How can a small helical protein cover a surface where greasy side chains lie among polar groups and exposed backbone? That is the problem posed by this largely helical site on the STICHEL DnaA-N-like alpha-beta domain-containing protein from Cyanophyceae.

Target sequence: MQAENFVQLELPVNLEKIDHLKPMQEAIQNMLDLIWNGVILQIPRPTTKHLMSQHGKLIAFSNGEAYIKVSSLAIFRIAREKLPDVEAAFKKAFGYNIKVSLVID

Starting minibinder, 64 residues: NGLTEKERKERELREMQRILRELEKMLKKFEKLVEESGSEAGKEILKIFKHFVERFKARVKAAA

Structure prediction before any mutation:
């Protein structure tokens, strides 16, 4: 009787480890969104506040730099002129200078 | 008129308090995820988040 020749794999393939990367990325972005909301509250000029709230998204923060994604080239050109207000709000929020860079996606 | 200005300040404070509650909730969640993952990028962002939350909380307290 040779029916027992099948080899069973005992080590499970655990794809759940890959899923750990996704929750971390989502949590980082949720964190950046909350930081962004707090910074926006500290922008004194209403037109800048509304522009950033409606069209800006904080997508990265590293080494004293913040990267704000804007929705179009037209918004980029307007937002570039408002950067000093945004940088002042970041400084108020963090207590030190933070360079703000705009990214078009 | 003064009541209108008082109402505006009260609405702003309520919004700040709402954001602070969400910040503190997310801080707890993020700390757990960083501990579980051991992510160095997560640890750096955690330091930044804690610093921001501490400063934001102080601002809320001063406005109350």

All structures and binding outcomes here come from computation, and none has been measured. Each variant is built on the incumbent, the best design so far, and ranked against it. Swaps are always in the binder.

Q: Binder E22 and L23, in helix 1, rest on target L34. Would you expect E22→D/L23→P to destabilise the complex?

A: No, predicted stability stays about the same, and the incumbent remains. Both positions lose their contacts, and proline usually strains a helix. However, the binder shifts, and new contacts, including a hydrogen bond from its E44 to target S62, may compensate.

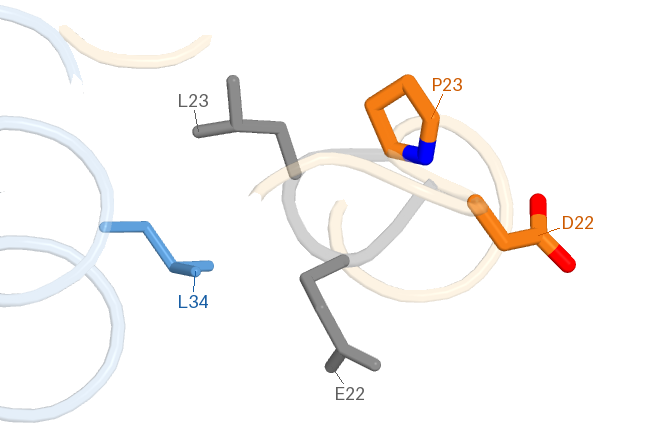
E22→D/L23→P beside target L34, with old side chains gray, new ones orange and target residues blue. These views use one predicted model apiece and draw its polar contacts as dashes; only those that persist from model to model count as bonds in the text.

Q: In helix 2, I48 touches target F61, while R59 meets target K92 and hydrogen-bonds to Q42. In the model, does I48→R/R59→H tighten or loosen the complex?

A: It loosens the modelled complex. H59 keeps arginine's partners, but R48 only grazes target N5, so lost packing against F61 is a plausible cause.

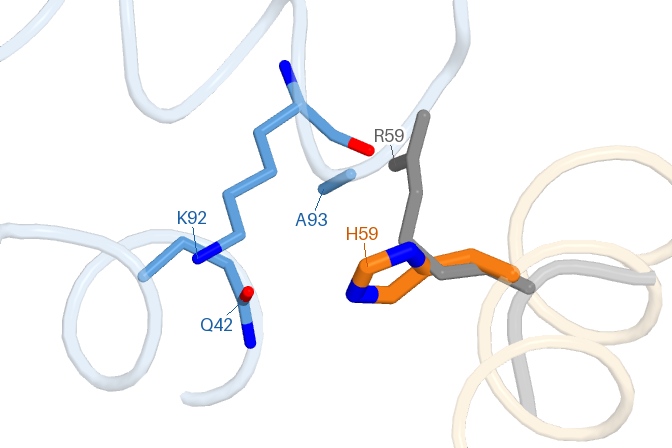
R59→H near target Q42, K92 and A93, with the old binder overlaid on the new pose.

Q: In helix 2, I45 touches target I28, and F52 touches target I35, A93 and F94. What does I45→Q/F52→W do to binding?

A: It enhances predicted binding, giving a new incumbent. Q45 still meets target I28, while W52 reaches target F61, F94, Y96 and I98. Either the broader ring or the more polar position 45 could be responsible.

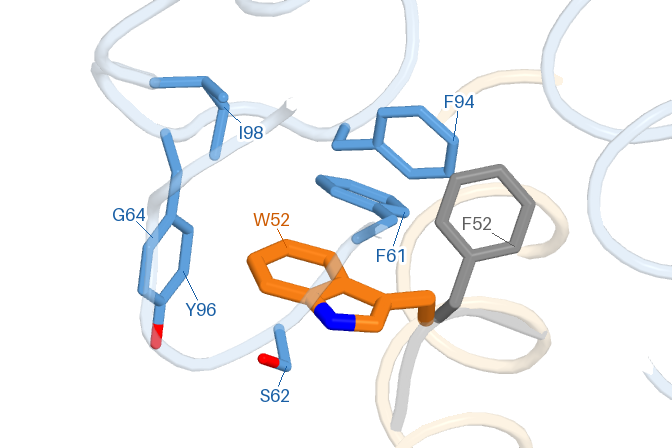
F52→W among target F61, F94, Y96 and I98, with the old binder overlaid on the new pose.

Q: Binder R59 now hydrogen-bonds to the target's K92 backbone and lies along A93, F94 and G95. Could you tell me whether R59→A loses or gains affinity?

A: It loses predicted affinity. Alanine reaches only target A93 and is probably too short to cover this helix end.

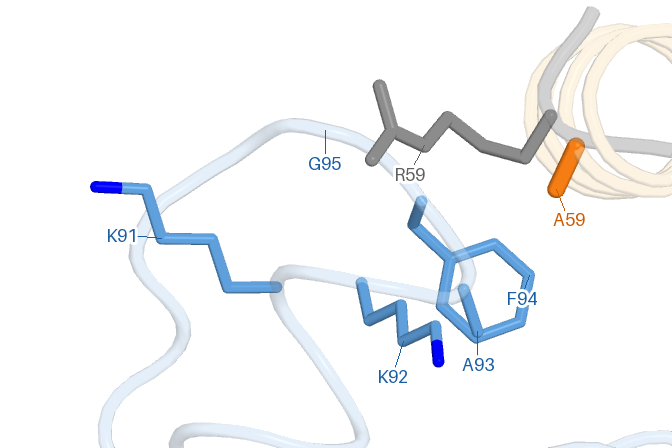
R59→A beside target K92, A93, F94 and G95.

Q: Binder L23 sits against target M31 and L34. Would L23→Y make a stronger or weaker binder?

A: Much weaker, by prediction. Y23 retains only target L34, the binder shifts, and helix 1 loses contacts with target N30, N37 and L41. The ring seems too bulky for the original fit.

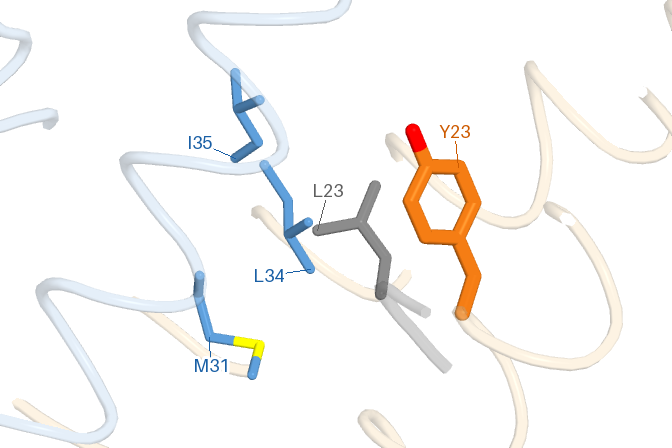
L23→Y beside target M31, L34 and I35.

Q: In helix 2, I48 now touches target S62, and F56 covers target G38, A93 and F94. Would you expect I48→D/F56→V to destabilise the complex?

A: Yes, the predicted loss is large. D48 hydrogen-bonds to target S62, but V56 touches only F94. Reduced nonpolar coverage and the cost of drawing a carboxylate out of water may both contribute.

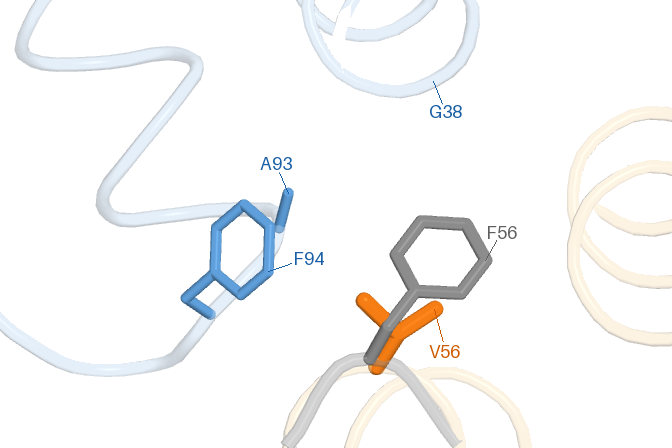
F56→V near target G38, A93 and F94.

Q: R55, in helix 2, lies against target F94 and Y96 and hydrogen-bonds to the F94 backbone. Does R55→Y tighten or loosen the modelled complex?

A: The modelled complex loosens. Tyrosine keeps both neighbours but loses the hydrogen bond, which suggests that packing alone cannot replace arginine's reach to the backbone.

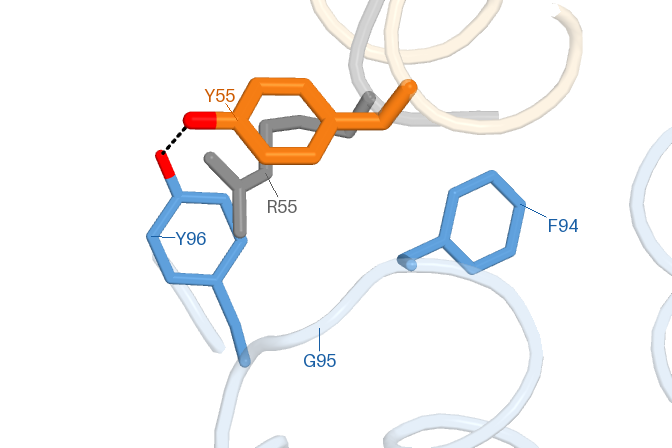
R55→Y beside target F94, G95 and Y96.

Q: F30, in helix 1, touches target M24 and I28, while F56 covers target G38, A93 and F94. What does F30→L/F56→Q do to binding?

A: It impairs predicted binding. L30 meets target I28 and M31, and Q56 hydrogen-bonds to the target's A93 backbone but leaves G38 and F94. Binder W52 also loses target F61 and Y96, so lost aromatic packing may outweigh the added bond.

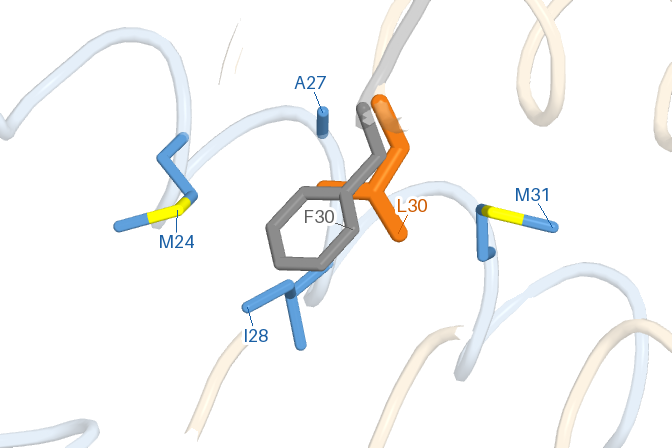
F30→L among target M24, A27, I28 and M31.

Q: In helix 1, E15 touches target L41, and L23 touches target M31 and L34. Does E15→R/L23→Y lose or gain affinity relative to the incumbent?

A: It loses predicted affinity. R15 only brushes target L41, while Y23 again gives up target M31 as the binder shifts. The resemblance to L23→Y alone points to tyrosine.

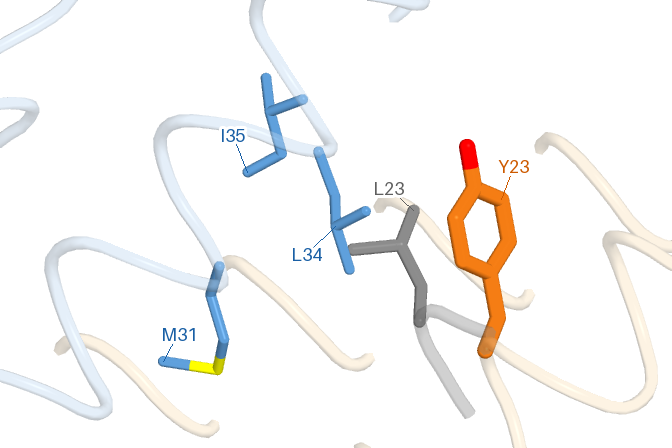
L23→Y in the double swap, with target M31, L34 and I35.

Q: Binder R55 and R59 hydrogen-bond to the target backbone at F94 and K92, respectively. Would R55→I/R59→N make a stronger or weaker binder?

A: Far weaker in the model. N59 bonds to the backbone of target K92 and A93, but I55 merely rests on F94. Both shorter side chains give up packing, which probably adds to the cost of the bond lost at 55.

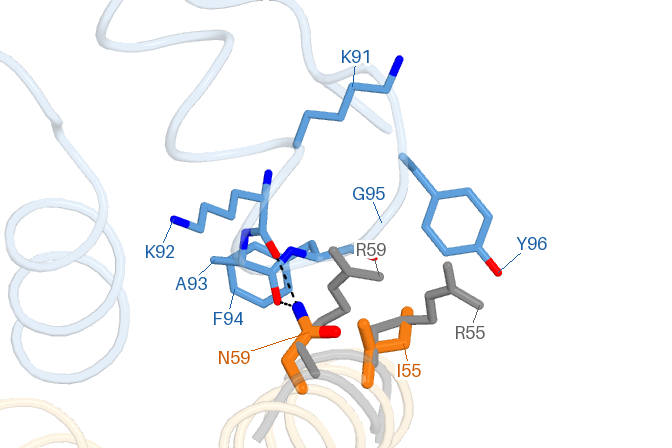
R55→I/R59→N along target K91 to Y96.

Q: Binder Q45 touches target I28, and I48 touches target S62. Would you expect Q45→L/I48→Y to destabilise the complex?

A: Yes, it is predicted to be less stable. L45 keeps target I28 and adds L9, while Y48 turns to target F6. Binder F49 loses target L32, hinting that these new contacts disturb the central packing.

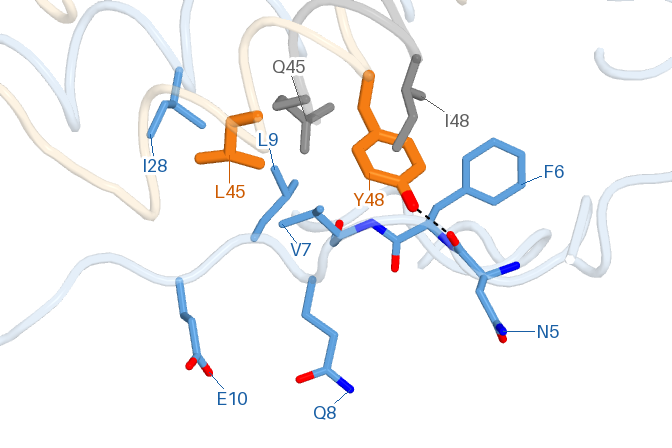
Q45→L/I48→Y near target F6, L9 and I28.

Q: Binder F30 rests on target M24 and I28. In the model, does F30→W tighten or loosen the complex?

A: It greatly loosens the modelled complex. W30 keeps both partners and adds target M31, but binder Q45 and I48 lose their contacts. The larger ring may prop helix 2 away.

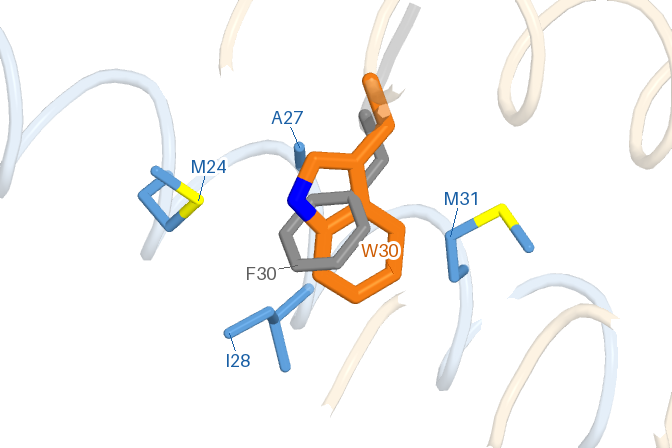
F30→W among target M24, A27, I28 and M31.

Q: Binder R59 bonds to the target's K92 backbone and lies along A93 to G95. What does R59→M do to binding?

A: It leaves predicted binding about unchanged, so the incumbent stays. Methionine lies against target Q42 and A93 without hydrogen-bonding. Since alanine fares worse, reach appears to matter more than charge here.

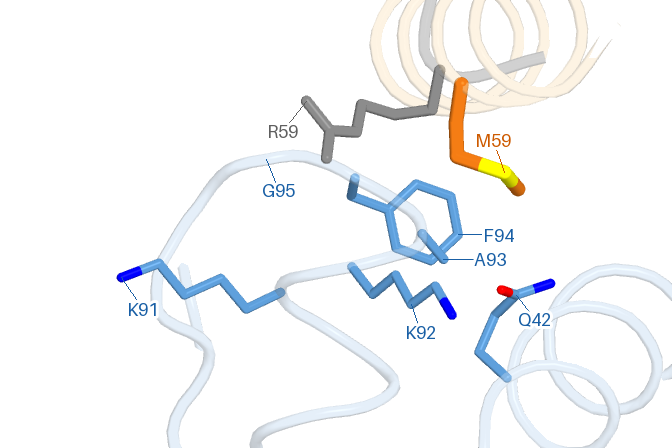
R59→M near target Q42 and K91 to G95.

Q: S37, in helix 1, grazes target M24, and H51, in helix 2, grazes target Y96. Could you say whether S37→N/H51→Q loses or gains affinity?

A: It loses computed affinity. N37 still skims target M24, Q51 has no lasting partner, and binder S39 leaves M24. These small changes do not clearly explain the loss.

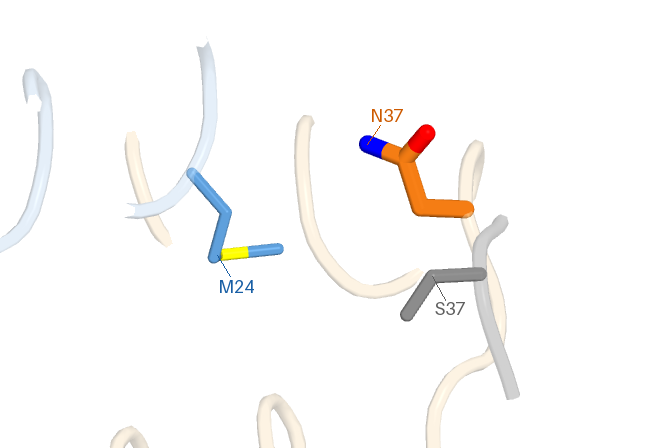
S37→N beside target M24.

Q: V34, in helix 1, brushes target M24, while F49, in helix 2, nestles among target I28, M31, L32 and I35. Would V34→F/F49→I make a stronger or weaker binder?

A: Much weaker, by prediction. The binder cannot be placed reliably, so its new contacts are unknown. A gap at 49 or crowding at 34 could be responsible.

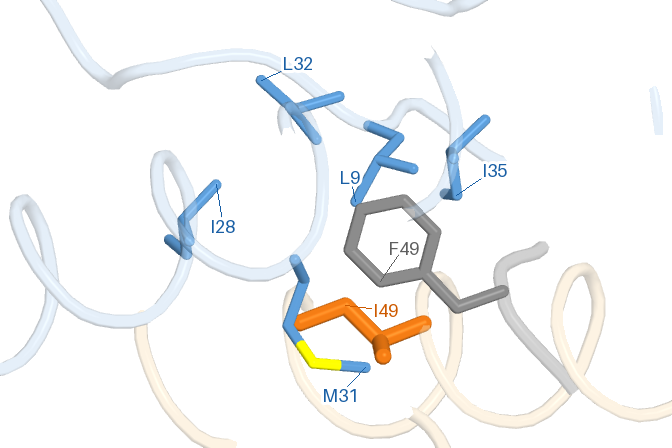
F49→I with target I28, M31, L32 and I35.

Q: I19, in helix 1, touches target N37, and S39, in the binder's loop, touches target M24. Would you expect I19→M/S39→T to destabilise the complex?

A: Yes, predicted stability falls sharply. M19 adds target L34, but T39 loses target M24 and binder L23 loses target M31. Disturbed packing may contribute, though it hardly explains so large a fall.

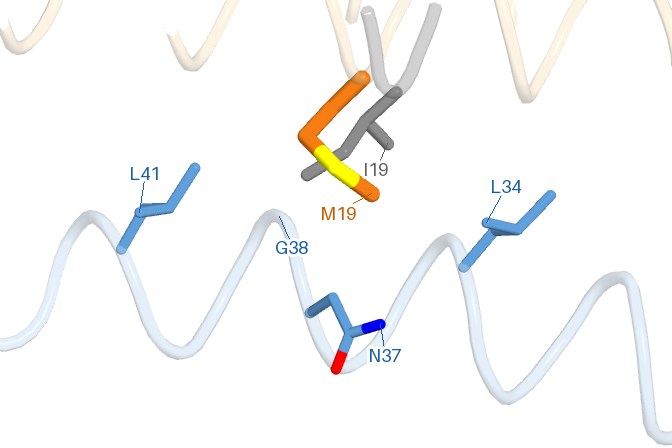
I19→M near target L34, N37, G38 and L41.

Q: L33, in helix 1, touches target P23 and M24, while R59 spans target K92 to G95. Does L33→F/R59→A tighten or loosen the modelled complex?

A: The modelled complex loosens greatly. F33 trades target P23 for A27, and A59 keeps only target A93. R59→A is unfavourable alone, and the ring at 33 probably adds crowding, since binder L23 and S39 also lose contacts.

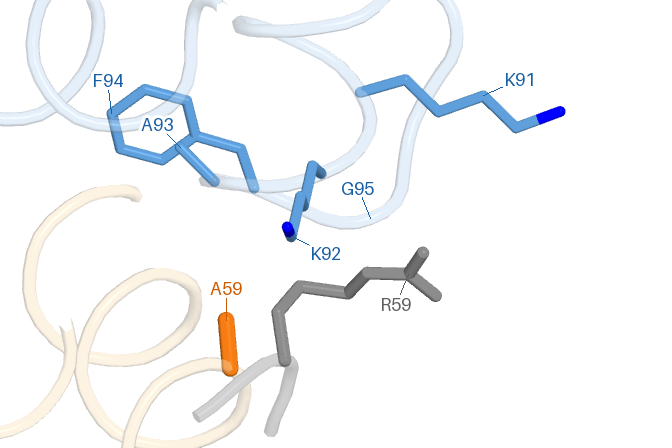
R59→A in the double swap, beside target K91 to G95.

Q: In helix 1, M26 touches target N30 and M31, and F30 touches target M24 and I28. What does M26→N/F30→M do to binding?

A: It enhances predicted binding, and this variant becomes the incumbent. N26 keeps its neighbours and hydrogen-bonds to target N30 and the A27 backbone, while binder M30 meets target M24 and M31. Polar pairing and a more flexible side chain may each help, but neither swap is tested alone.

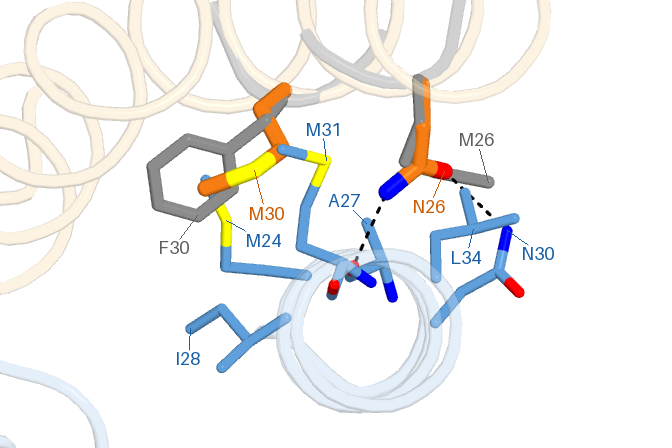
M26→N/F30→M among target M24, A27, I28, N30 and M31.

Q: Binder W52 now touches target F61, N63, F94, Y96 and I98. Does W52→F lose or gain affinity relative to the incumbent?

A: It gains predicted affinity and is kept. F52 returns to target I35, A93 and F94. Binder Q45 now bonds to the target's F61 backbone, and binder M30 trades target M31 for I28, although N26 loses its bond to target A27. The smaller ring may seat both helices better. The earlier gain from I45→Q/F52→W might therefore owe more to glutamine, though helix 1 has changed since.

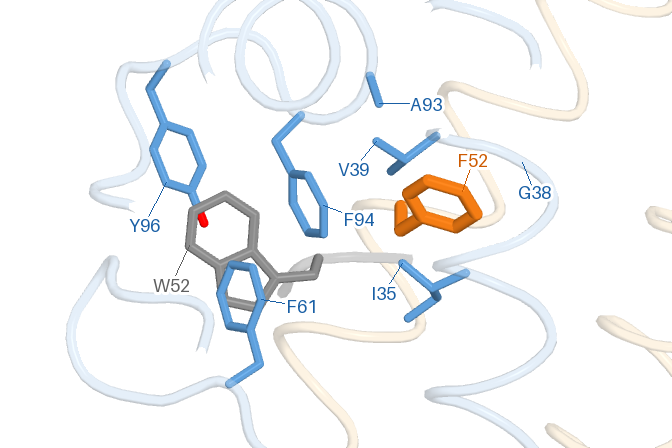
W52→F among target I35, F61, A93, F94 and Y96.

This last variant is the best overall. It carries M26→N/F30→M/I45→Q and is predicted to bind far better than the start, with a confidently modelled interface.

Final sequence: NGLTEKERKERELREMQRILRELEKNLKKMEKLVEESGSEAGKEQLKIFKHFVERFKARVKAAA

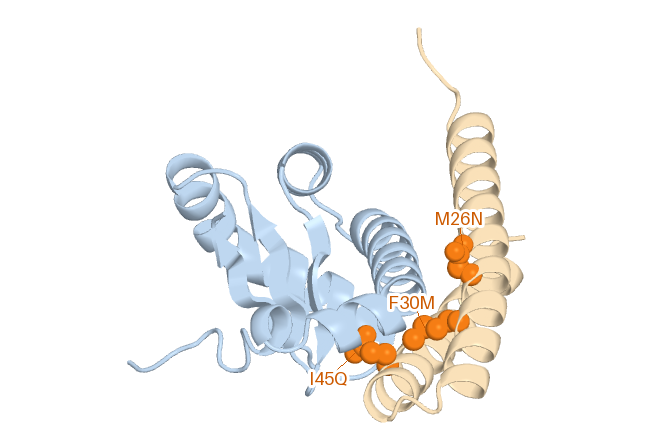
The final complex, with the target pale blue, the binder pale orange and side chains that differ from the start as orange spheres.

The predictions favor a nonpolar core of well-fitted side chains: binder F49 against target I28, M31, L32 and I35, F52 against target I35, A93 and F94, F56 over target G38, and L23 on target M31 and L34. Aliphatic binder residues I19, L33 and I48 flank this core. Support for F49, F56 and the flanking positions comes only from paired swaps.

They also favor flexible methionine at binder position 30 together with asparagine at 26, and glutamine at 45. Near target K92 to G95, they favor arginine at 55 to bond with the backbone and a long side chain, arginine or methionine, at 59. They disfavor tyrosine at 23 or 55, tryptophan at 30, alanine at 59 and, in the final setting, tryptophan at 52. In these models, a larger ring that touches more of the target can still fit it less well.